# Designing an antibody Fv against a DUF433 protein

The target is a DUF433 domain-containing protein from Gammaproteobacteria, possibly just one domain of it. Its binding site is mostly helical, with hydrophobic side chains alongside acidic and polar ones.

Target sequence: MVEIQNEIRGGVPVLKGTRIPVAKILAELTEDMTLTDIAKDYNINVQQVRMFIEGLAILLDRSFQS

Starting Fv: VH: EVQLVESGGGLVQPGGSLRLSCAASGFNFRLAIMHWVRQAPGKGLEWVAEFLPIADKSYYADSVKGRFTISADTSKNTAYLQMNSLRAEDTAVYYCARARMSIDGDRLIVTIAYWGQGTLVTVSS VL: DIQMTQSPSSLSASVGDRVTITCRASQSVGNNVAWYQQKPGKAPKLLIYSASKLQSGVPSRFSGSRSGTDFTLTISSLQPEDFATYYCQQYRRGISTFGQGTKVEIK

Here is the predicted structure of the unmutated complex.
């Protein structure tokens, strides 16, 4: 499960369980890097990157339910 | 429900400035990829700018680079388009839009999925 | 910037016709292509994303396909509500580009 958390210092969101800024991952993906490239660069699992993007898509496209 | 409401359009003289606003609701604005797209009367769609609020990162079409600045106030869920040094060819309806992200194979797909109603900017003497 | 060359610029068709609209990208964009429908006075509406995936709520008579840098939108049996202008759009490296549009008119 991927969750976006506030950064401990400066309030920067990071990928859960890492110190990798969410902003940097998203910017690199929009700059045409692949999920595999990002996983390699940060020495994390490609599945973590995939789950992060899929989680964002769900959060952005879901209607709020009370 | 995703809602995008543009405002701030109007009549302005060449060389003038105007700031458009886009009030957003129904989604996590900080995590979104926001766009401005314009359409001159009787013409096709022209992409203008993209903004990633979380990364504070922006991209511009060559036609507006150096004259337009996209920004946001995440506390108000509002995006802005500051337009300076306006020209007659900037006359258009300006749409605020939000992307949807998906994955195809090993790459991100970014699709402009949600559109506002548009606001008209007229640049004329 | 990547150019999207859309053809035809306009076409006339009858209800029930099969309509095909094409876009060619000036360089590779993978599947990062979408198709939009726009009616006069309205914002564009997303039809197809990721080159071939149908947006929720869009009728199944709409379909998209890709062959290399050539992208096709097809309407299998044109309906009265399908008379509109259609645009393709690519996304790469933070930059989007639209085709010039195809107006579909009643014959």
């Amino acid at each position: 499960m991927v969750e976006i958390q506030n950064e401990i210092r400066g309030g920067v969101p990071v990928l859960k369980g890492t110190r990798i800024p969410v902003a940097k991952i998203l910017a690199e993906l929009t700059e045409d890097m692949t999920l595999t490239d990002i996983a390699k660069d940060y020495n994390i699992n490609v599945q973590q990157v995939r789950m992060f993007i899929e989680g964002l898509a769900i959060l952005l496209d879901r209607s709020f339910q009370s | 429900e995703v809602q995008l409401v543009e405002s701030g359009g109007g009549l302005v003289q060449p060389g003038g400035s105007l700031r458009l606003s886009c009030a957003a609701s129904g989604f996590n604005f900080r995590l979104a990829i926001m766009h401005w797209v314009r359409q001159a009367p009787g013409k096709g769609l022209e992409w203008v700018a993209e903004f990633l609020p979380i990364a504070d990162k922006s991209y511009y079409a060559d036609s507006v680079k150096g004259r337009f600045t996209i920004s946001a106030d995440t506390s108000k869920n509002t995006a802005y388009l500051q337009m300076n040094s306006l020209r007659a060819e900037d006359t258009a309806v300006y749409y605020c839009a939000r992307a949807r992200m998906s994955i195809d194979g090993d790459r991100l797909i970014v699709t402009i999925a949600y559109w506002g109603q548009g606001t008209l900017v007229t640049v004329s003497s | 910037d990547i150019q999207m060359t859309q053809s035809p610029s306009s076409l006339s068709a009858s209800v029930g016709d099969r309509v095909t609209i094409t876009c060619r990208a000036s360089q590779s964009v993978g599947n990062n292509v979408a198709w939009y429908q726009q009616k006069p006075g309205k914002a564009p509406k997303l039809l197809i994303y990721s080159a071939s995936k149908l947006q929720s709520g869009v009728p199944s008579r709409f379909s998209g396909s890709r062959s290399g840098t050539d992208f096709t939108l097809t309407i299998s049996s044109l309906q009265p509500e399908d008379f509109a202008t259609y645009y393709c759009q690519q996304y790469r490296r933070g930059i989007s580009t639209f085709g010039q549009g195809t107006k579909v008119e009643i014959k």

All structures here are predictions, and effects on binding are computed from them rather than measured. Numbering is sequential along each chain. Binder residues carry the label VH or VL, and unlabelled residues belong to the target.

Initially, VH Leu31 and VH Met101 cover Leu56, while VH Ile103 lies against Leu35, Arg50 and Ile53. VH Asp106 hydrogen-bonds to the Thr34–Thr36 segment, and basic binder residues pair with Glu31, Asp32 and Asp61. Each mutant is made from, and compared with, the best design so far, called the working design.

## VH Lys57→Asn / VH Arg98→Pro

This pair leaves predicted binding about the same. Salt bridges from these positions to Glu31 and Asp61 disappear, as does the hold of VH Arg98 on Leu60. However, the proline meets Phe64 and VH Arg100 pairs with Asp61, which may compensate. The working design is unchanged.

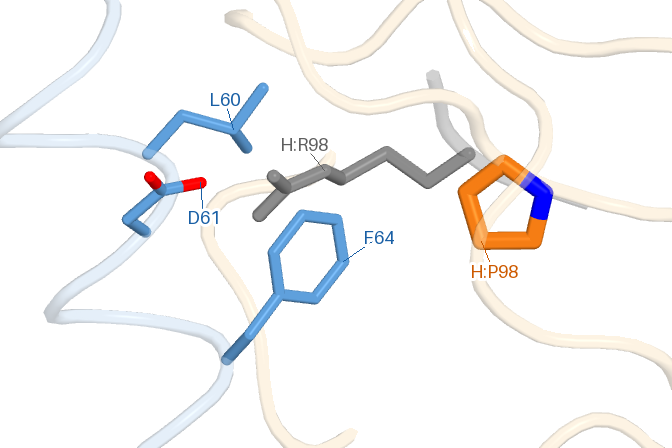
VH Arg98→Pro, with the old side chain gray, the new one orange, and target Leu60, Asp61 and Phe64 blue. Only one of the repeated predictions is pictured each time, with dashes for its possible hydrogen bonds; the text counts only contacts that most of the models share.

## VH Leu52→Phe / VL Arg93→Lys

The modelled interface holds roughly level, and neither mutation is kept. Phenylalanine retains Leu26 and reaches Thr30. Lysine still rests on Asp32, but without the salt bridge or the backbone hydrogen bond to Thr30. Gains and losses may cancel.

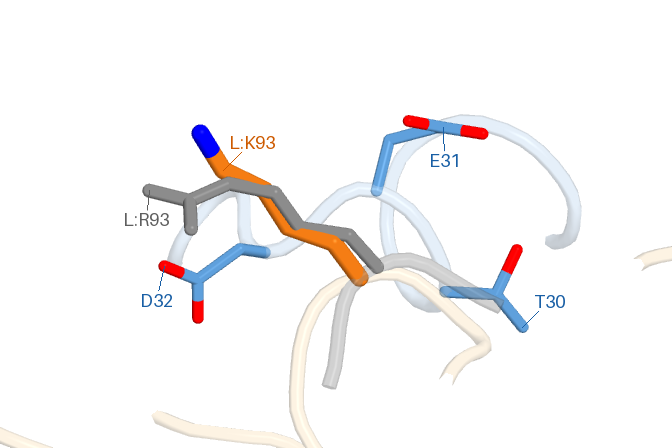
VL Arg93→Lys beside Thr30, Glu31 and Asp32.

## VH Met101→Val / VH Arg107→Asn

This mutant is predicted to bind more weakly. The shorter valine contacts Leu29 instead of Leu56 and Leu60, and asparagine gives up arginine's salt bridge and hydrogen bond to Asp32. Either the hydrophobic or the polar loss could be responsible.

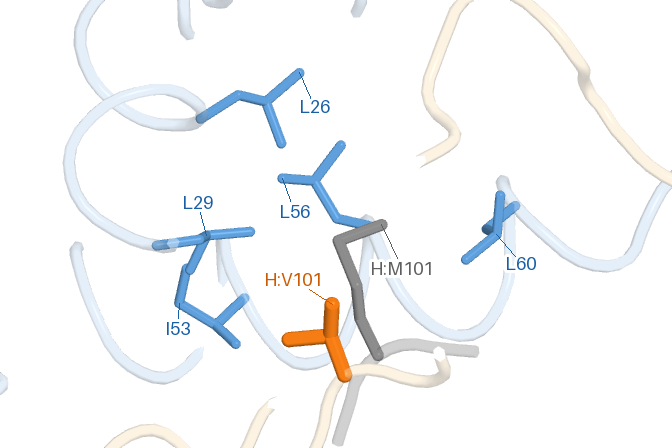
VH Met101→Val with Leu29, Leu56 and Leu60.

## VH Ile103→Tyr / VL Arg93→Met

The modelled interface deteriorates sharply. No reliable binding pose emerges, so the new contacts are unknown. Tyrosine may be too bulky for isoleucine's place among Leu35, Arg50 and Ile53, and methionine cannot replace the salt bridge to Asp32.

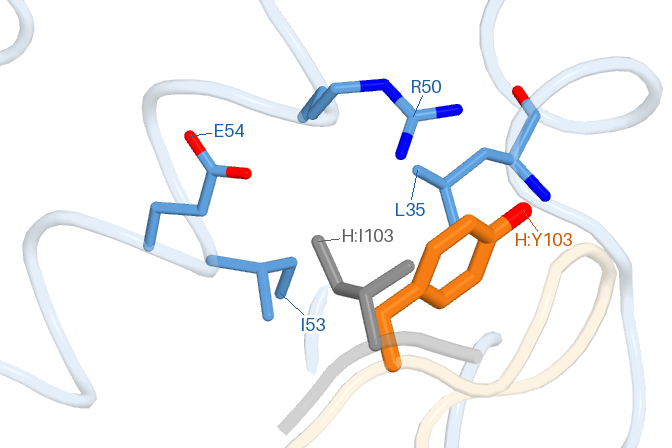
VH Ile103→Tyr laid onto the earlier pose, near Leu35, Arg50 and Ile53.

## VH Ala32→Ser / VH Lys57→Asn

Together these mutations are predicted to boost binding, and both enter the working design. Serine, like alanine, only grazes Leu60, while asparagine trades the Glu31 salt bridge for a faint contact with Ala27. These contacts do not explain the gain. It may be indirect, since VH Ile33 now meets Leu26 and VH Leu52 meets Ala27.

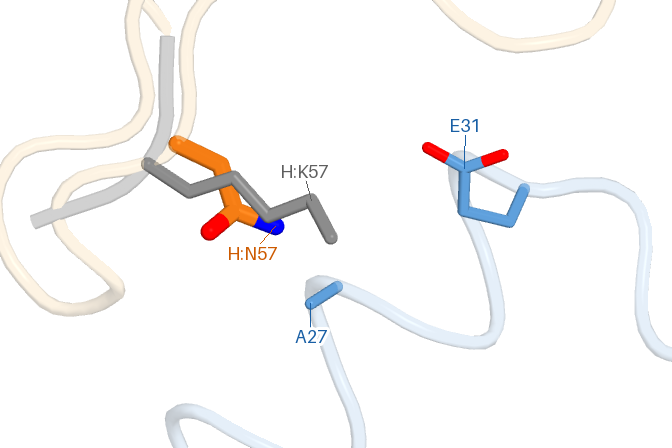
VH Lys57→Asn beside Ala27 and Glu31.

## VH Leu31→Lys

Lysine here is predicted to diminish binding greatly, and the Fv can no longer be placed with confidence. The leucine in CDR-H1 sits against Leu56, so a likely cause is the cost of pressing a charge onto a hydrophobic surface.

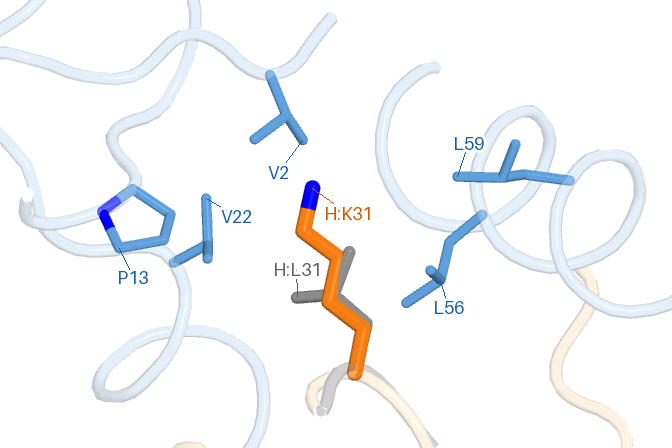
VH Leu31→Lys laid onto the earlier pose, near Pro13, Val22, Leu56 and Leu59.

## VL Arg93→Ser

With serine, the modelled interface deteriorates. A hydrogen bond replaces the salt bridge to Asp32, and both VH Leu108 and VL Gly94 lose contacts with Thr30. A small neutral side chain seems to support this acidic region less well.

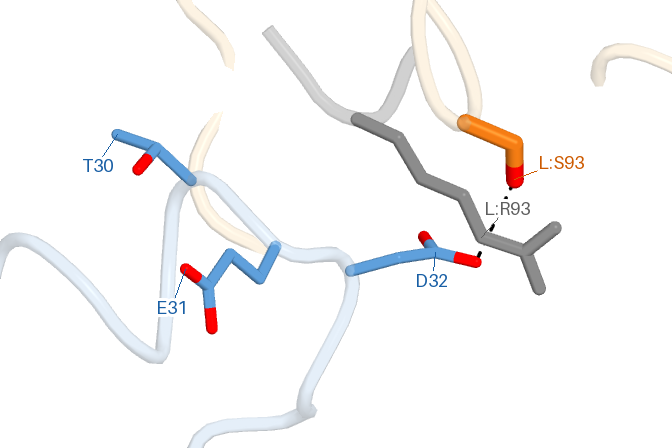
VL Arg93→Ser with Thr30, Glu31 and Asp32.

## VL Tyr91→Arg

The arginine mutant is predicted to bind more tightly and becomes the working design. Tyrosine scarcely reaches Thr30, whereas the long, flexible arginine donates a hydrogen bond to its backbone. VH Met101 also gains packing against Leu26 and Leu60. These gains apparently outweigh losses that include the salt bridge from VH Arg98 to Asp61.

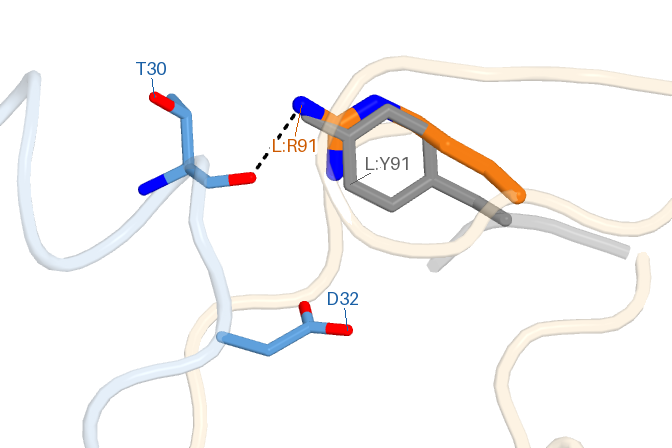
VL Tyr91→Arg beside Thr30 and Asp32.

## VH Leu52→Phe

Made alone, this mutation causes the modelled interface to deteriorate markedly. The ring again touches Leu26 and Thr30, but hydrogen bonds from VL Arg91 to Thr30 and from VH Tyr114 to Asp61 are lost. The extra bulk may shift the Fv. Because it was tolerated earlier alongside VL Arg93→Lys, its effect appears to depend on the surrounding sequence.

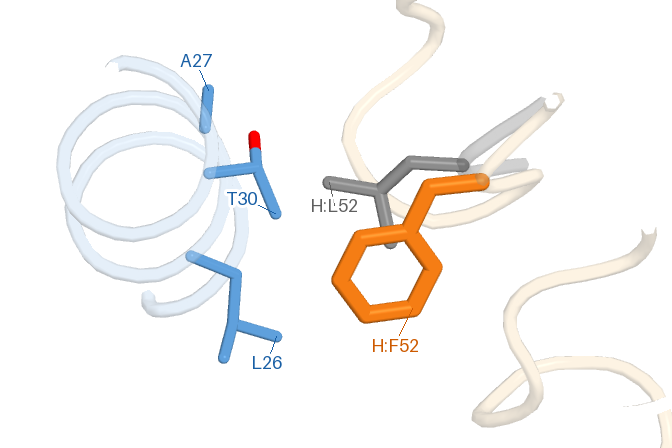
VH Leu52→Phe with Leu26, Ala27 and Thr30.

## VH Arg98→Pro / VH Gly105→Asp

The modelled interface improves, and both CDR-H3 mutations are carried forward. By now VH Arg98 simply leans on Phe64, a contact proline preserves. Aspartate has no stable partner, and glycine's backbone hydrogen bond to Arg50 is gone. Elsewhere, VH Tyr59 bonds to Thr30 and VL Arg91 forms a salt bridge with Asp32. Both replacements restrict backbone freedom and may help set the loop's shape, but their contributions cannot be separated.

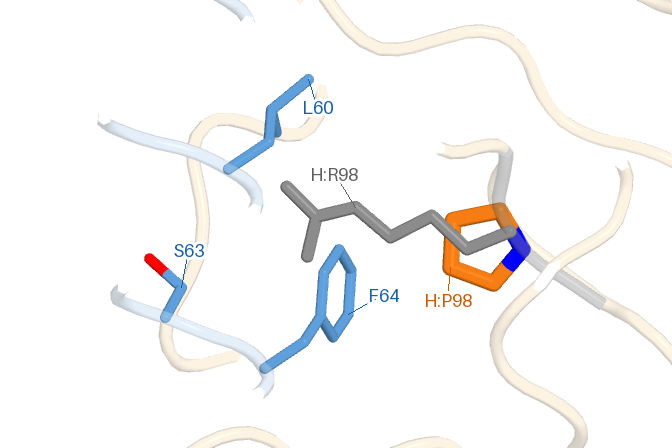
VH Arg98→Pro near Leu60, Ser63 and Phe64.

## VH Glu50→Arg

This charge reversal is predicted to diminish binding. Arginine hydrogen-bonds to Thr30, which glutamate only brushes, but VH Tyr59 loses its own bond to Thr30 and VH Tyr114 its bond to Asp61. The new interaction seems to come at the expense of existing ones.

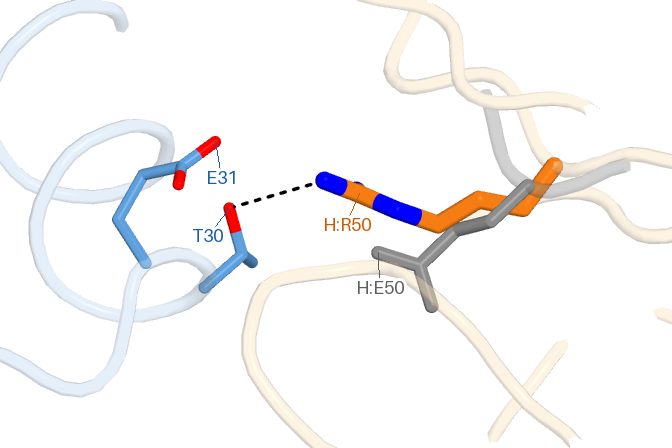
VH Glu50→Arg beside Thr30 and Glu31.

## VH Met101→Tyr

The tyrosine mutant is predicted to bind more weakly. It still covers Leu56 and Leu60, yet CDR-H2 loses packing against Ala27 and Pro13, and VH Tyr114 loses its bond to Asp61. A rigid ring may force adjustments that flexible methionine avoids.

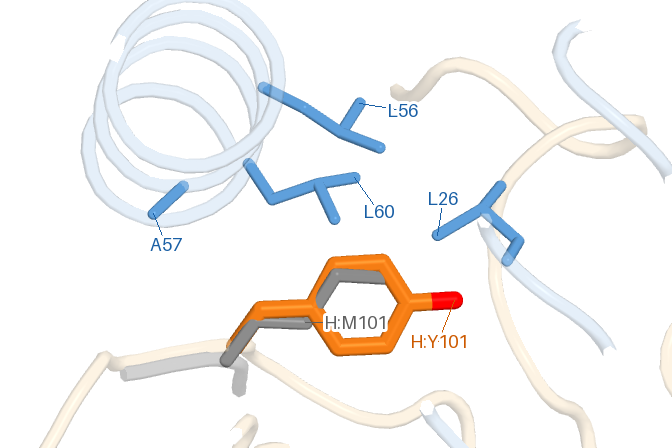
VH Met101→Tyr with Leu26, Leu56, Ala57 and Leu60.

## VH Leu52→Val / VH Arg107→Gly

Shortening both side chains is predicted to diminish binding severely. Valine keeps Leu26 but exchanges Ala27 for Thr30, while glycine abandons Thr34 and the Asp32 backbone. CDR-H1 also loses contacts with Pro13 and Leu56, suggesting a wider shift that either mutation could cause.

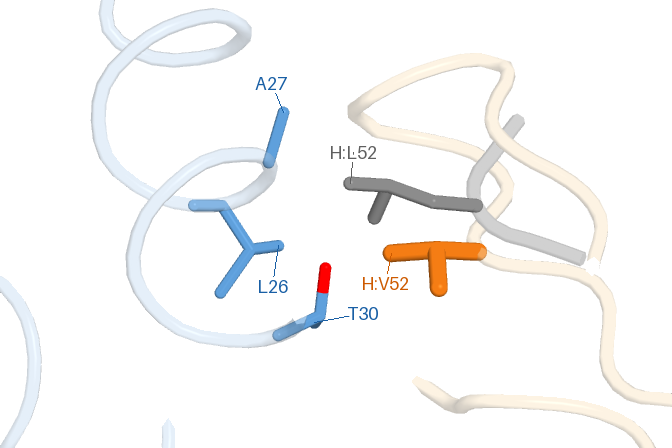
VH Leu52→Val near Leu26, Ala27 and Thr30.

## VH Phe27→Asn / VH Asp106→Thr

Here the modelled interface deteriorates greatly. Asparagine cannot reproduce the aromatic packing against Leu60 and Phe64. Threonine retains the backbone hydrogen bond with Leu35, but loses aspartate's packing and its bonds to Thr36. A carboxylate suits the start of a helix, where backbone amides need acceptors, so both losses plausibly matter.

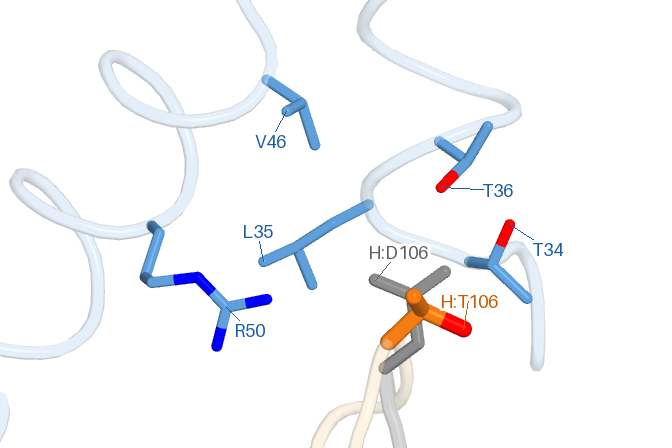
VH Asp106→Thr with Thr34, Leu35 and Thr36.

## VH Arg100→Lys / VL Gly94→Gln

Predicted binding is essentially unchanged, and the working design stays. Lysine conserves the salt bridge to Asp61. In place of glycine's backbone pairing with Thr30, glutamine hydrogen-bonds to that residue and lies against it and Glu31. VH Tyr59 loses its hold on the same residues, so the exchange may be an even one.

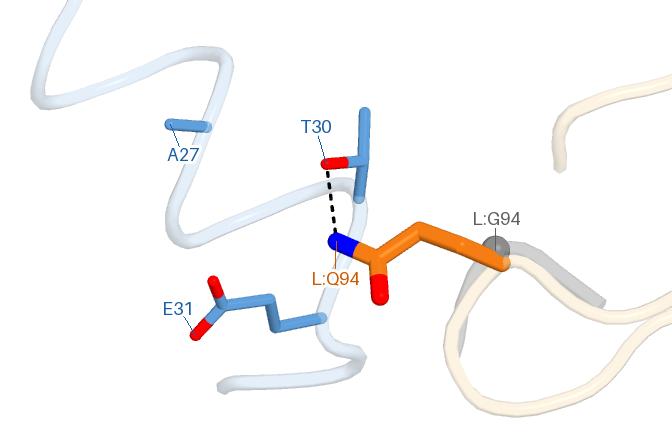
VL Gly94→Gln beside Ala27, Thr30 and Glu31.

## VH Asn28→Asp / VH Ile103→Gln

This mutant is predicted to bind far more weakly. Glutamine bonds to the Arg50 backbone and stays against Arg50 and Ile53, but leaves Leu35 and Glu54. Aspartate forfeits only a marginal contact with Leu60. Lost hydrophobic packing is a plausible cause, although added negative charge near an acidic surface could contribute.

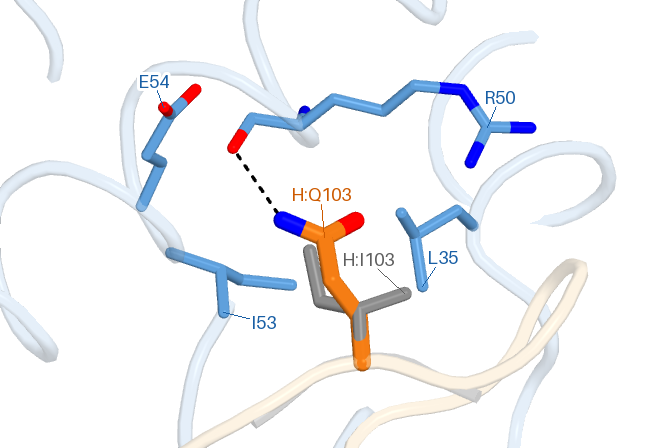
VH Ile103→Gln among Leu35, Arg50, Ile53 and Glu54.

## VH Asn57→Ser / VL Arg91→Gly

The pair is predicted to diminish binding. Neither new residue engages the target steadily. Asparagine has little direct contact to lose, so removing arginine's bonds to Thr30 and Asp32 is the likelier cause.

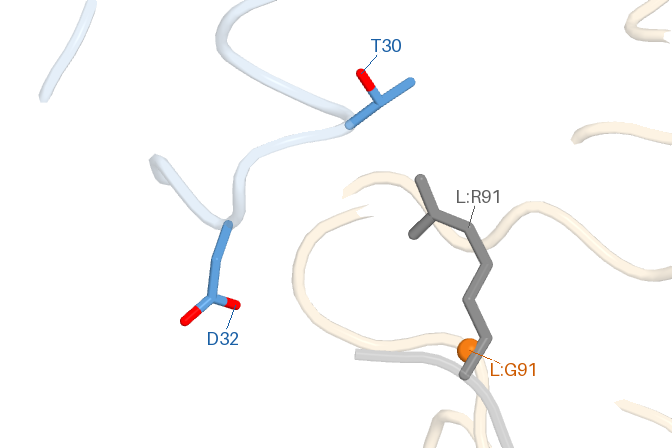
VL Arg91→Gly with Thr30 and Asp32.

## The final design

The best design carries VH Ala32→Ser / VH Lys57→Asn / VH Arg98→Pro / VH Gly105→Asp / VL Tyr91→Arg. It is predicted to bind far more tightly than the starting Fv, and its interface is modelled with confidence.

Final Fv: VH: EVQLVESGGGLVQPGGSLRLSCAASGFNFRLSIMHWVRQAPGKGLEWVAEFLPIADNSYYADSVKGRFTISADTSKNTAYLQMNSLRAEDTAVYYCAPARMSIDDDRLIVTIAYWGQGTLVTVSS VL: DIQMTQSPSSLSASVGDRVTITCRASQSVGNNVAWYQQKPGKAPKLLIYSASKLQSGVPSRFSGSRSGTDFTLTISSLQPEDFATYYCQQRRRGISTFGQGTKVEIK

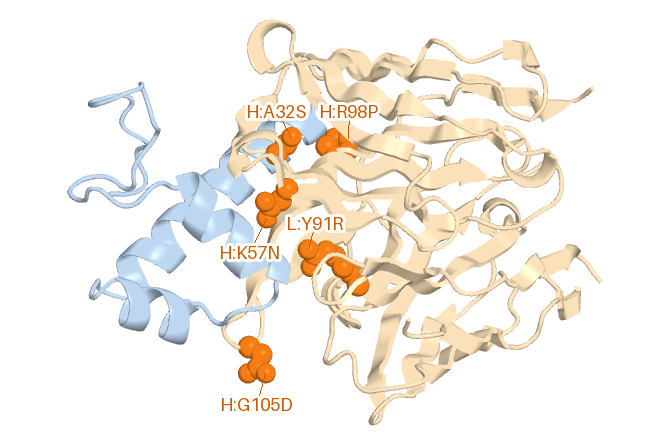
The final complex, with the target pale blue, the binder pale orange and the mutated side chains as orange spheres.

## What this target wants from a binder

On the hydrophobic helical surface, the predictions favor nonpolar side chains of matching size: VH Leu31 and VH Met101 at Leu56, VH Phe27 at Leu60 and Phe64, VH Leu52 at Leu26, and VH Ile103 at Leu35 and Ile53.

Around Thr30 and Asp32, they favor long, basic hydrogen-bond donors, most clearly VL Arg91 and VL Arg93. The carboxylate of VH Asp106 holds the Thr34–Thr36 segment, and either arginine or lysine at VH position 100 pairs with Asp61. VH Ser32 with VH Asn57, and VH Pro98 with VH Asp105, are favored as pairs, perhaps indirectly.

The predictions argue against lysine at VH position 31, arginine at VH position 50, and aromatic rings at VH positions 52 and 101, though the ring at 52 depends on context. Less certainly, they disfavor bulky or polar replacements for VH Ile103 and shorter ones for VH Arg107. They also disfavor gaining a local contact at the cost of established hydrogen bonds, such as that from VH Tyr114 to Asp61.